# Designing a minibinder for a PadR family regulator

The target is a PadR family transcriptional regulator from Actinomycetes, possibly just one domain of it.

Target sequence: MQQWLATPEKPEPYLQSTLYTKVVLALLTHRDASEILDTQRSEHLRMMRILTDRKRKGDLADQLICDHALFHLEADLRWLELTAARLDKLAEAVTTR

Starting binder: MNERYFRRAMRLLVELIEEIAEYIEEESARSNLEPILEELIEYLEETGISEEVERYVRRLRRYLEEGDDDAFRRYVRRFRRYLQ

The two are predicted to dock like this:
Amino acid sequence: MQQWLATPEKPEPYLQSTLYTKVVLALLTHRDASEILDTQRSEHLRMMRILTDRKRKGDLADQLICDHALFHLEADLRWLELTAARLDKLAEAVTTR
Amino acid sequence: MNERYFRRAMRLLVELIEEIAEYIEEESARSNLEPILEELIEYLEETGISEEVERYVRRLRRYLEEGDDDAFRRYVRRFRRYLQ
């Protein structure tokens, strides 16, 4: 069970919902919610590096496919950064206001 | 953790579970729901904070295991209403 919290998620359409669930569960169980977001950010950056390398080595079709995936990963990263910055407020919203 | 914090956290979790359940036909969404429910059950067993909430979560796990997606979605909504 603890292993699931530490395992990064694939960038699925419901990624946000899964990550929020992990964050709330970490808060309930007194675990490090920011570590979950940091681990996910690191995995996203790793995937972006792979796509960037593939784009550099590929033809035009590869470049278009990689660019589309890179844009989606970048949007996920912005959400991860915003969520990490709001962790204190999320903890407060769940407990008092 | 007090009861007010617990109830707010559970309302948020159930909303998030409902959002994931919209994709329940997909294997990846199902594989996400399983550990969420298991983690919740472990937490509820350890703390003993609410036997009623534990019963709701255990029923959701059962529907997920049985593959009854319609029952799962209906019961998540019922659970959400209970927490209101």
């Amino acid at each position: 069970m603890q292993q699931w919290l530490a395992t990064p998620e694939k960038p699925e359409p419901y990624l946000q919902s899964t990550l929020y669930t992990k964050v709330v569960l970490a808060l309930l169980t007194h675990r490090d919610a920011s570590e979950i977001l940091d681990t996910q950010r690191s995995e996203h950056l790793r995937m972006m590096r792979i796509l960037t390398d593939r784009k550099r080595k590929g033809d035009l079709a590869d470049q278009l496919i990689c660019d589309h995936a890179l844009f989606h990963l970048e949007a996920d990263l912005r959400w991860l950064e915003l969520t990490a910055a709001r962790l204190d407020k999320l903890a407060e919203a769940v407990t008092t206001r | 953790m007090n009861e007010r914090y617990f109830r707010r956290a559970m309302r948020l979790l159930v909303e998030l579970i409902e959002e994931i359940a919209e994709y329940i036909e997909e294997e990846s969404a199902r594989s996400n729901l399983e550990p969420i429910l298991e983690e919740l059950i472990e937490y509820l067993e350890e703390t003993g904070i609410s036997e009623e909430v534990e019963r709701y979560v255990r029923r959701l796990r059962r529907y997920l295991e049985e593959g009854d997606d319609d029952a799962f979605r209906r019961y998540v909504r019922r659970f959400r209403r209970y927490l209101q």

Every structure and binding effect here comes from computation, not experiment.

## 1. Positions 12 and 19

Isoleucine in place of binder Leu12, with tyrosine in place of Glu19, is flagged as leaving predicted affinity about unchanged. The starting binder has no dependable pose. In the variant, Ile12 grazes target Tyr20, Val24 and Val94, and Tyr19 rests on target Tyr14 and Ser17. The starting binder remains the current lead.

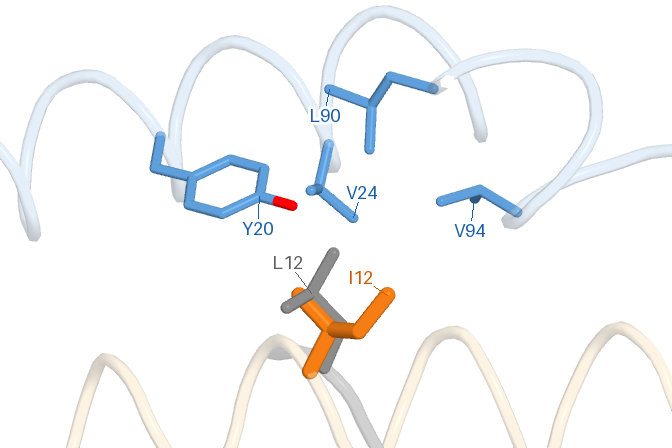
Isoleucine (orange) in place of Leu12 (gray), with target Tyr20, Val24, Leu90 and Val94 (blue). Each close-up shows one of several predicted models, with close polar atoms joined by dashes; the text counts only contacts that most of the models share.

## 2. Position 36

Here's the takeaway for serine in place of binder Ile36: predicted binding deteriorates. Neither version docks convincingly, so contacts cannot explain why.

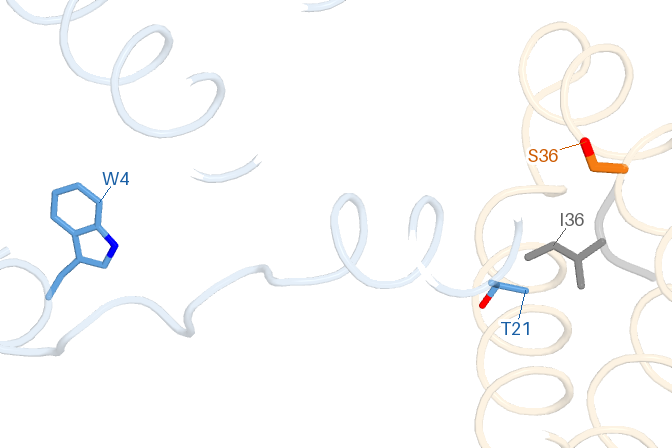
Serine in place of Ile36, with target Trp4 and Thr21.

## 3. Position 16

With isoleucine in place of binder Leu16, modelled affinity slips. Again there is no reliable pose, though isoleucine's branching near the backbone may suit the first helix less well.

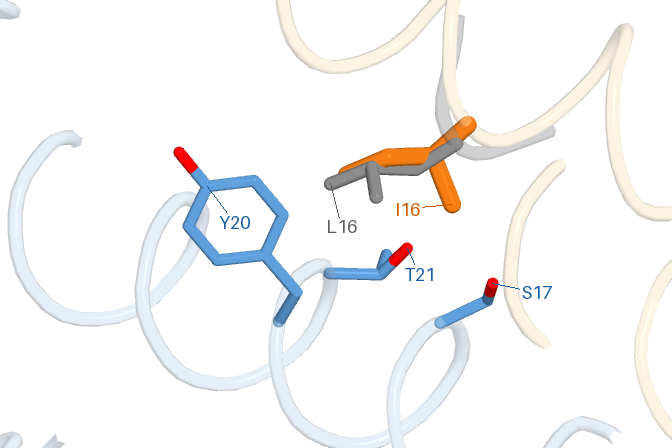
Isoleucine in place of Leu16, with target Ser17, Tyr20 and Thr21.

## 4. Positions 5 and 42

Serine in place of binder Tyr5, with glycine in place of Glu42, seems highly favorable to predicted binding. A credible pose emerges: Ser5, on the first helix, brushes target Val94, Thr95 and Thr96, while Gly42, on the second, makes no consistent contact. A smaller residue may fit better against the target's C-terminus, but neither replacement is tested alone. This becomes the current lead.

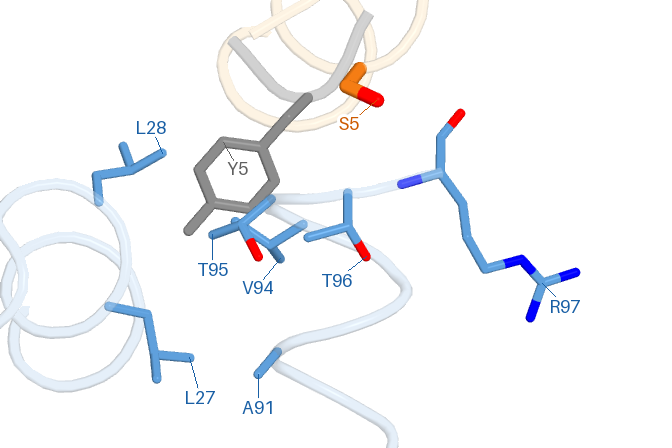
Serine in place of Tyr5, with target Val94, Thr95 and Thr96.

## 5. Position 36

Tyrosine in place of binder Ile36 is flagged for a large predicted affinity loss. Ile36 nestles against target Trp4 and Thr21, whereas the variant has no settled pose. The aromatic ring is probably too bulky here.

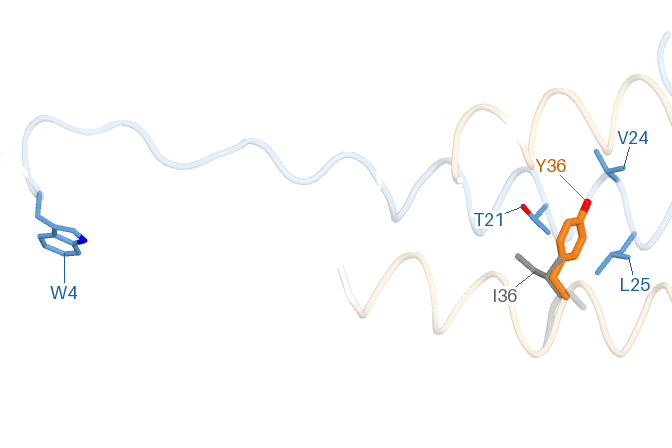
Tyrosine in place of Ile36, with target Trp4, Thr21 and Leu25.

## 6. Positions 13 and 38

The takeaway for arginine in place of binder Leu13 and aspartate in place of Glu38: computed binding deteriorates sharply. Leu13 sits on target Thr21, Val24 and Leu25, while Glu38 only skims target Met1. Burying charge in that largely nonpolar patch is the likelier reason the pose becomes uncertain.

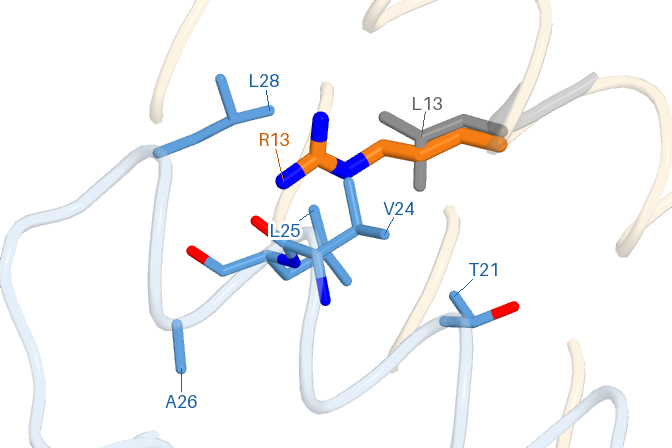
Arginine in place of Leu13, overlaid on the earlier pose, with target Thr21, Val24 and Leu25.

## 7. Positions 13 and 16

With aspartate in place of binder Leu13 and methionine in place of Leu16, predicted affinity plunges. Leu16 lies against target Ser17, Tyr20 and Thr21, adjoining the patch under Leu13, and the variant no longer docks reliably. Charge at 13 is again suspect, though methionine may contribute.

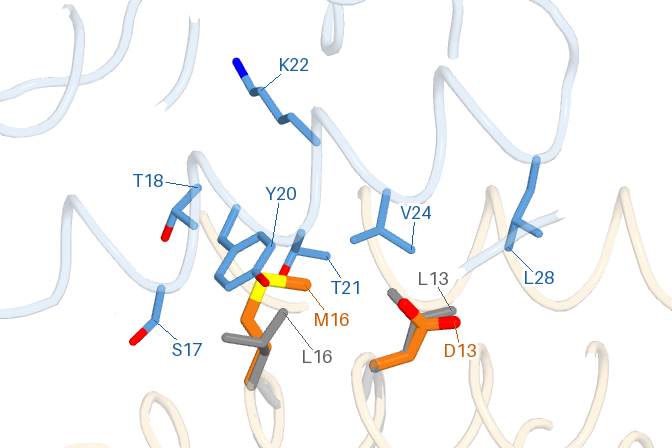
Aspartate and methionine in place of Leu13 and Leu16, overlaid on the earlier pose, with target Tyr20, Thr21 and Val24.

## 8. Position 40

Arginine in place of binder Leu40 seems very unfavorable to modelled binding. Leu40 only grazes target Leu25, yet the variant has no trustworthy pose. Perhaps charge is unwelcome beside that leucine, or Leu40 supports the binder's own core.

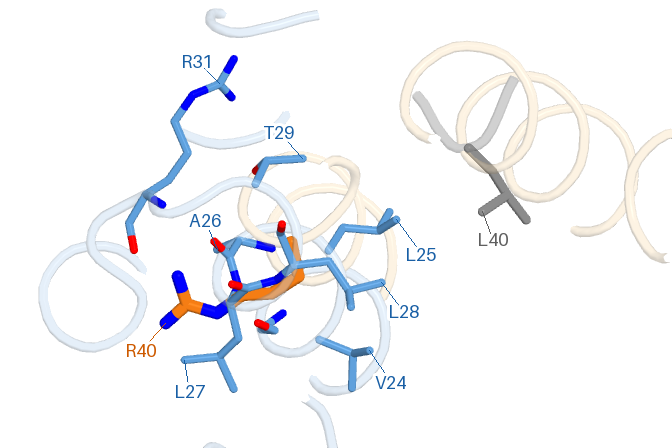
Arginine in place of Leu40, overlaid on the earlier pose, with target Leu25, Leu28 and Thr29.

## 9. Position 29

Phenylalanine in place of binder Ala29 is flagged for a predicted affinity loss. Ala29 fits against target Tyr14 and makes a backbone hydrogen bond to it, while Phe29 finds no lasting partner. Binder Ser28 also loses its hydrogen bond to that tyrosine, and Leu13 leaves target Thr21, suggesting the ring displaces the binder.

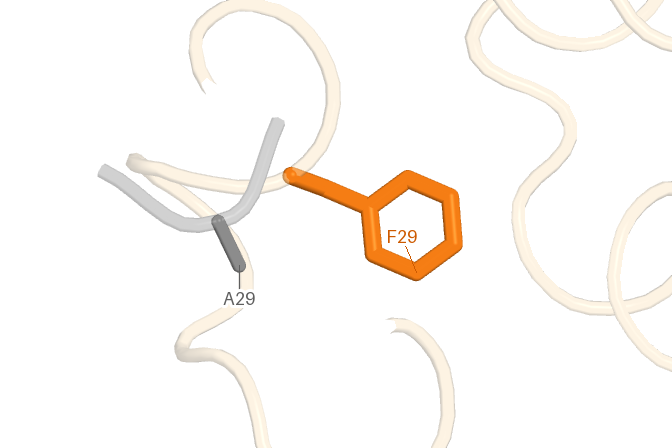
Phenylalanine in place of Ala29, with the old binder overlaid on the new pose.

## 10. Positions 19 and 20

For glutamine in place of binder Glu19 and phenylalanine in place of Ile20, the takeaway is much weaker predicted binding. Glu19 hydrogen-bonds to target Ser17, and Ile20 covers target Tyr14, Ser17 and Thr18. The variant's placement is uncertain, possibly through crowding, an altered hydrogen bond or both.

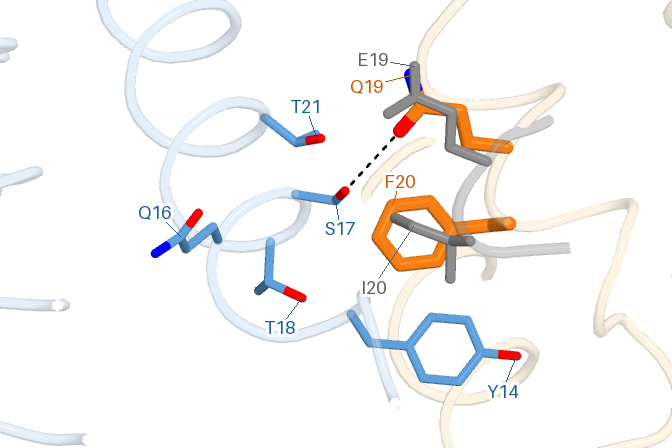
Glutamine and phenylalanine in place of Glu19 and Ile20, with target Tyr14, Ser17 and Thr18.

## 11. Positions 8 and 32

With tyrosine in place of binder Arg8 and glutamate in place of Asn32, expected affinity falls steeply, and no clear pose remains. In the current lead, Arg8 hydrogen-bonds to the backbone of target Ala93, and Asn32 to target Glu9 and Thr18. Glutamate could repel Glu9, although losing the arginine may matter too.

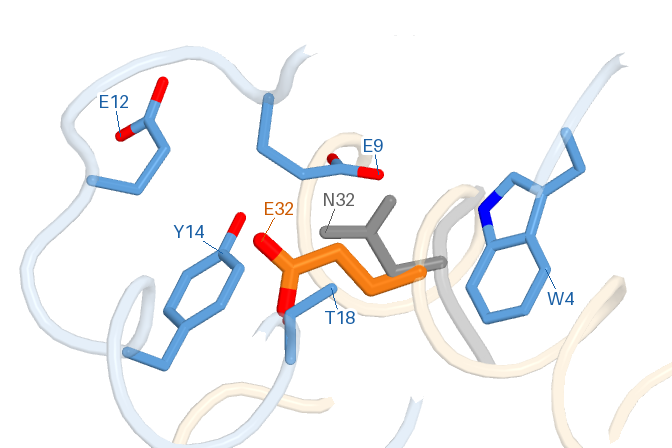
Glutamate in place of Asn32, overlaid on the earlier pose, with target Trp4, Glu9 and Thr18.

## 12. Position 29

Lysine in place of binder Ala29 appears strongly unfavorable to predicted binding. The close fit against target Tyr14 gives way to an unresolved pose. Since phenylalanine also fares poorly, size is the plausible common problem.

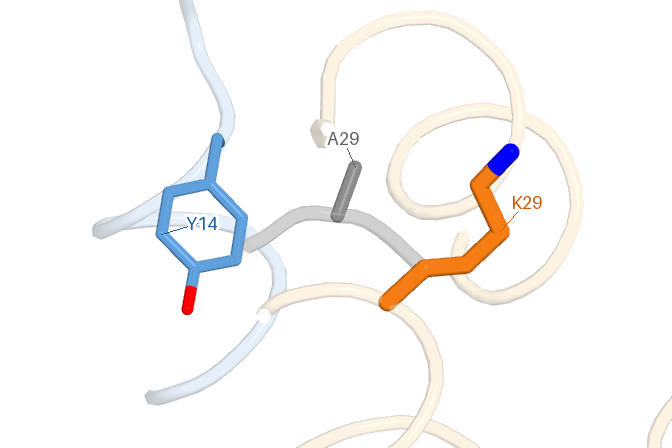
Lysine in place of Ala29, with target Tyr14.

## 13. Position 35

Asparagine in place of binder Pro35 is flagged for a large predicted affinity gain. Both residues lean on target Trp4, but now binder Asn32 does too, and Glu39 settles against target Trp4 and Leu5. Proline lacks the backbone NH a helix uses, so removing it may let the second helix seat better. This becomes the current lead.

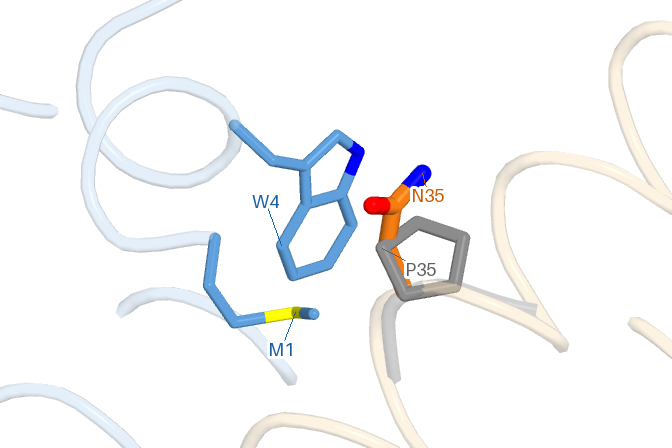
Asparagine in place of Pro35, with target Met1 and Trp4.

## 14. Positions 5 and 43

Here's the takeaway for tyrosine in place of binder Ser5 and valine in place of Tyr43: modelled binding deteriorates. Position 5 trades a hydrogen bond to the backbone of target Thr95 for packing against target Val94 and Thr95, and Arg8 loses its bond to target Ala93. Tyr43 covers target Leu28 and Thr29, whereas the shorter valine just reaches Thr29. Either replacement could be responsible.

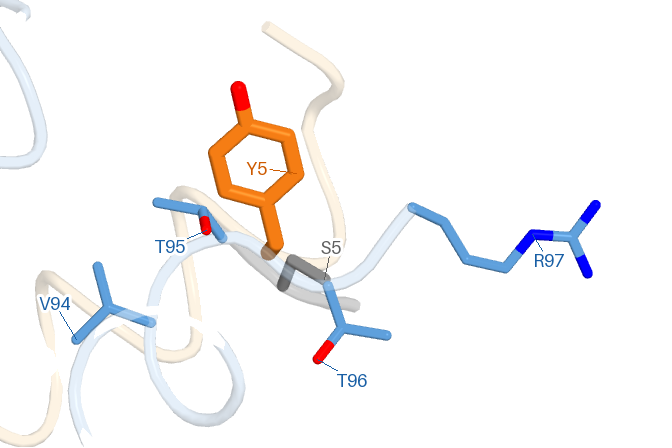
Tyrosine in place of Ser5, with target Val94, Thr95 and Thr96.

## 15. Positions 36 and 39

With alanine in place of binder Ile36 and valine in place of Glu39, predicted affinity climbs. Ala36 still meets target Trp4, but it and binder Leu16 no longer rest on target Thr21. Val39 retains only target Leu25, giving up glutamate's contacts with target Met1, Trp4 and Leu5, its hydrogen bond to the Gln2 backbone and its salt bridge to target Arg31.

These losses don't explain the gain, though alanine favors helices and valine may suit nonpolar Leu25. Both replacements enter the current lead.

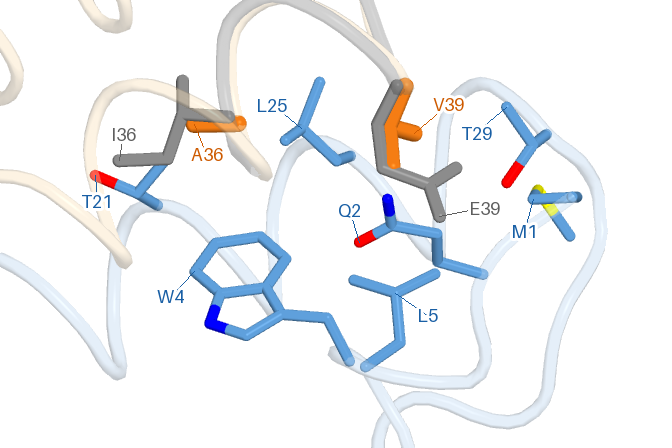
Alanine and valine in place of Ile36 and Glu39, with target Trp4, Thr21 and Leu25.

## 16. Positions 20 and 39

Leucine in place of binder Ile20, with lysine in place of Val39, seems unfavorable to computed binding. Leu20 keeps target Ser17 and Thr18 and adds Tyr14, while Lys39 keeps target Leu25 and hydrogen-bonds to Gln2. Binder Ala9 gains target Val94, but Ser28 loses its hydrogen bond to target Tyr14. That loss, or the new positive charge, may outweigh the additions.

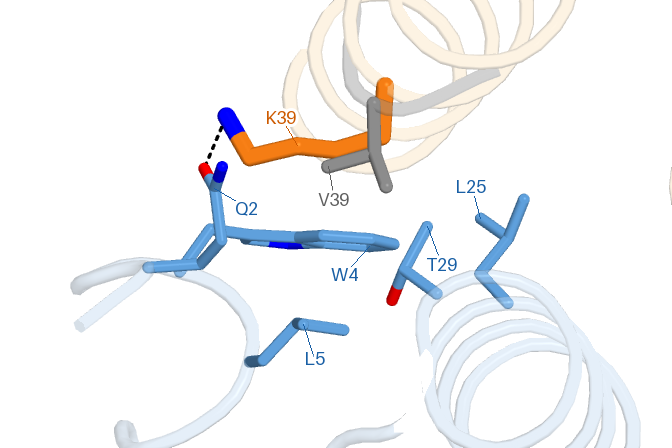
Lysine in place of Val39, with target Gln2 and Leu25.

## 17. Position 12

Lysine in place of binder Leu12 is flagged as roughly neutral for predicted affinity. Lysine keeps leucine's contact with target Tyr20 but not Val24, and binder Ala9 leaves target Leu28. Its hydrocarbon stem may partly substitute for leucine. The current lead stays.

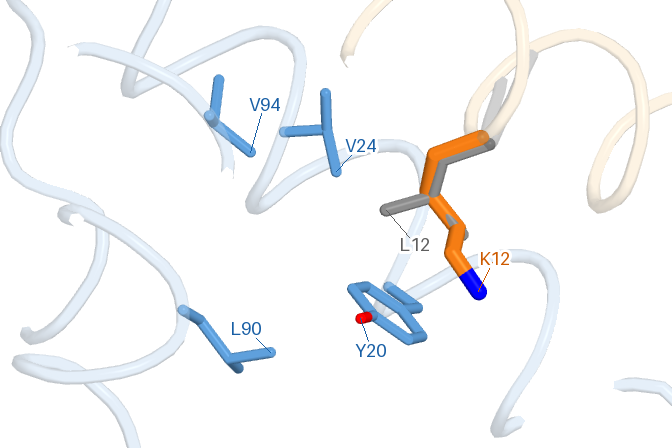
Lysine in place of Leu12, with target Tyr20 and Val24.

## What this target wants

The best design is variant 15, predicted to bind far better than the start. It carries Ser5, Asn35, Ala36, Val39 and Gly42.

Final binder: MNERSFRRAMRLLVELIEEIAEYIEEESARSNLENALEVLIGYLEETGISEEVERYVRRLRRYLEEGDDDAFRRYVRRFRRYLQ

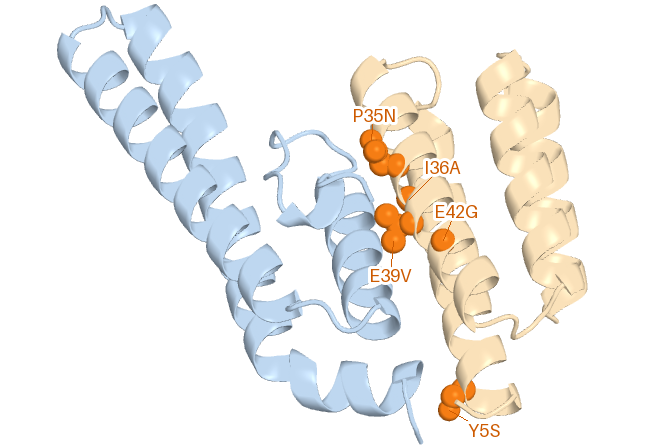
The final complex, with the target pale blue, the binder pale orange and side chains differing from the start as orange spheres.

The predictions favor two binder helices presenting a nonpolar face to the target helix running through Ser17 to Thr29. Binder Leu13, Leu16 and Ile20 supply one side, and Val39, Leu40 and Tyr43 the other. Position 12 appears more forgiving.

Around that face, they favor a small residue at 29 against target Tyr14, asparagine over proline at 35, and a modest nonpolar residue at 36 beside target Trp4. Polar side chains secure the edges: binder Ser5 and Arg8 hydrogen-bond to the target's C-terminal backbone, Glu19 to target Ser17, Glu26 and Ser28 to target Tyr14, and Asn32 to target Trp4, Glu9 and Thr18.

The predictions argue against bulk at 29, tyrosine at 36 and arginine at 40, and, without a pose to explain it, serine at 36 or isoleucine at 16. Charge at 13, tyrosine at 5, phenylalanine at 20 and glutamate at 32 also look worth avoiding, though that evidence comes only from paired replacements.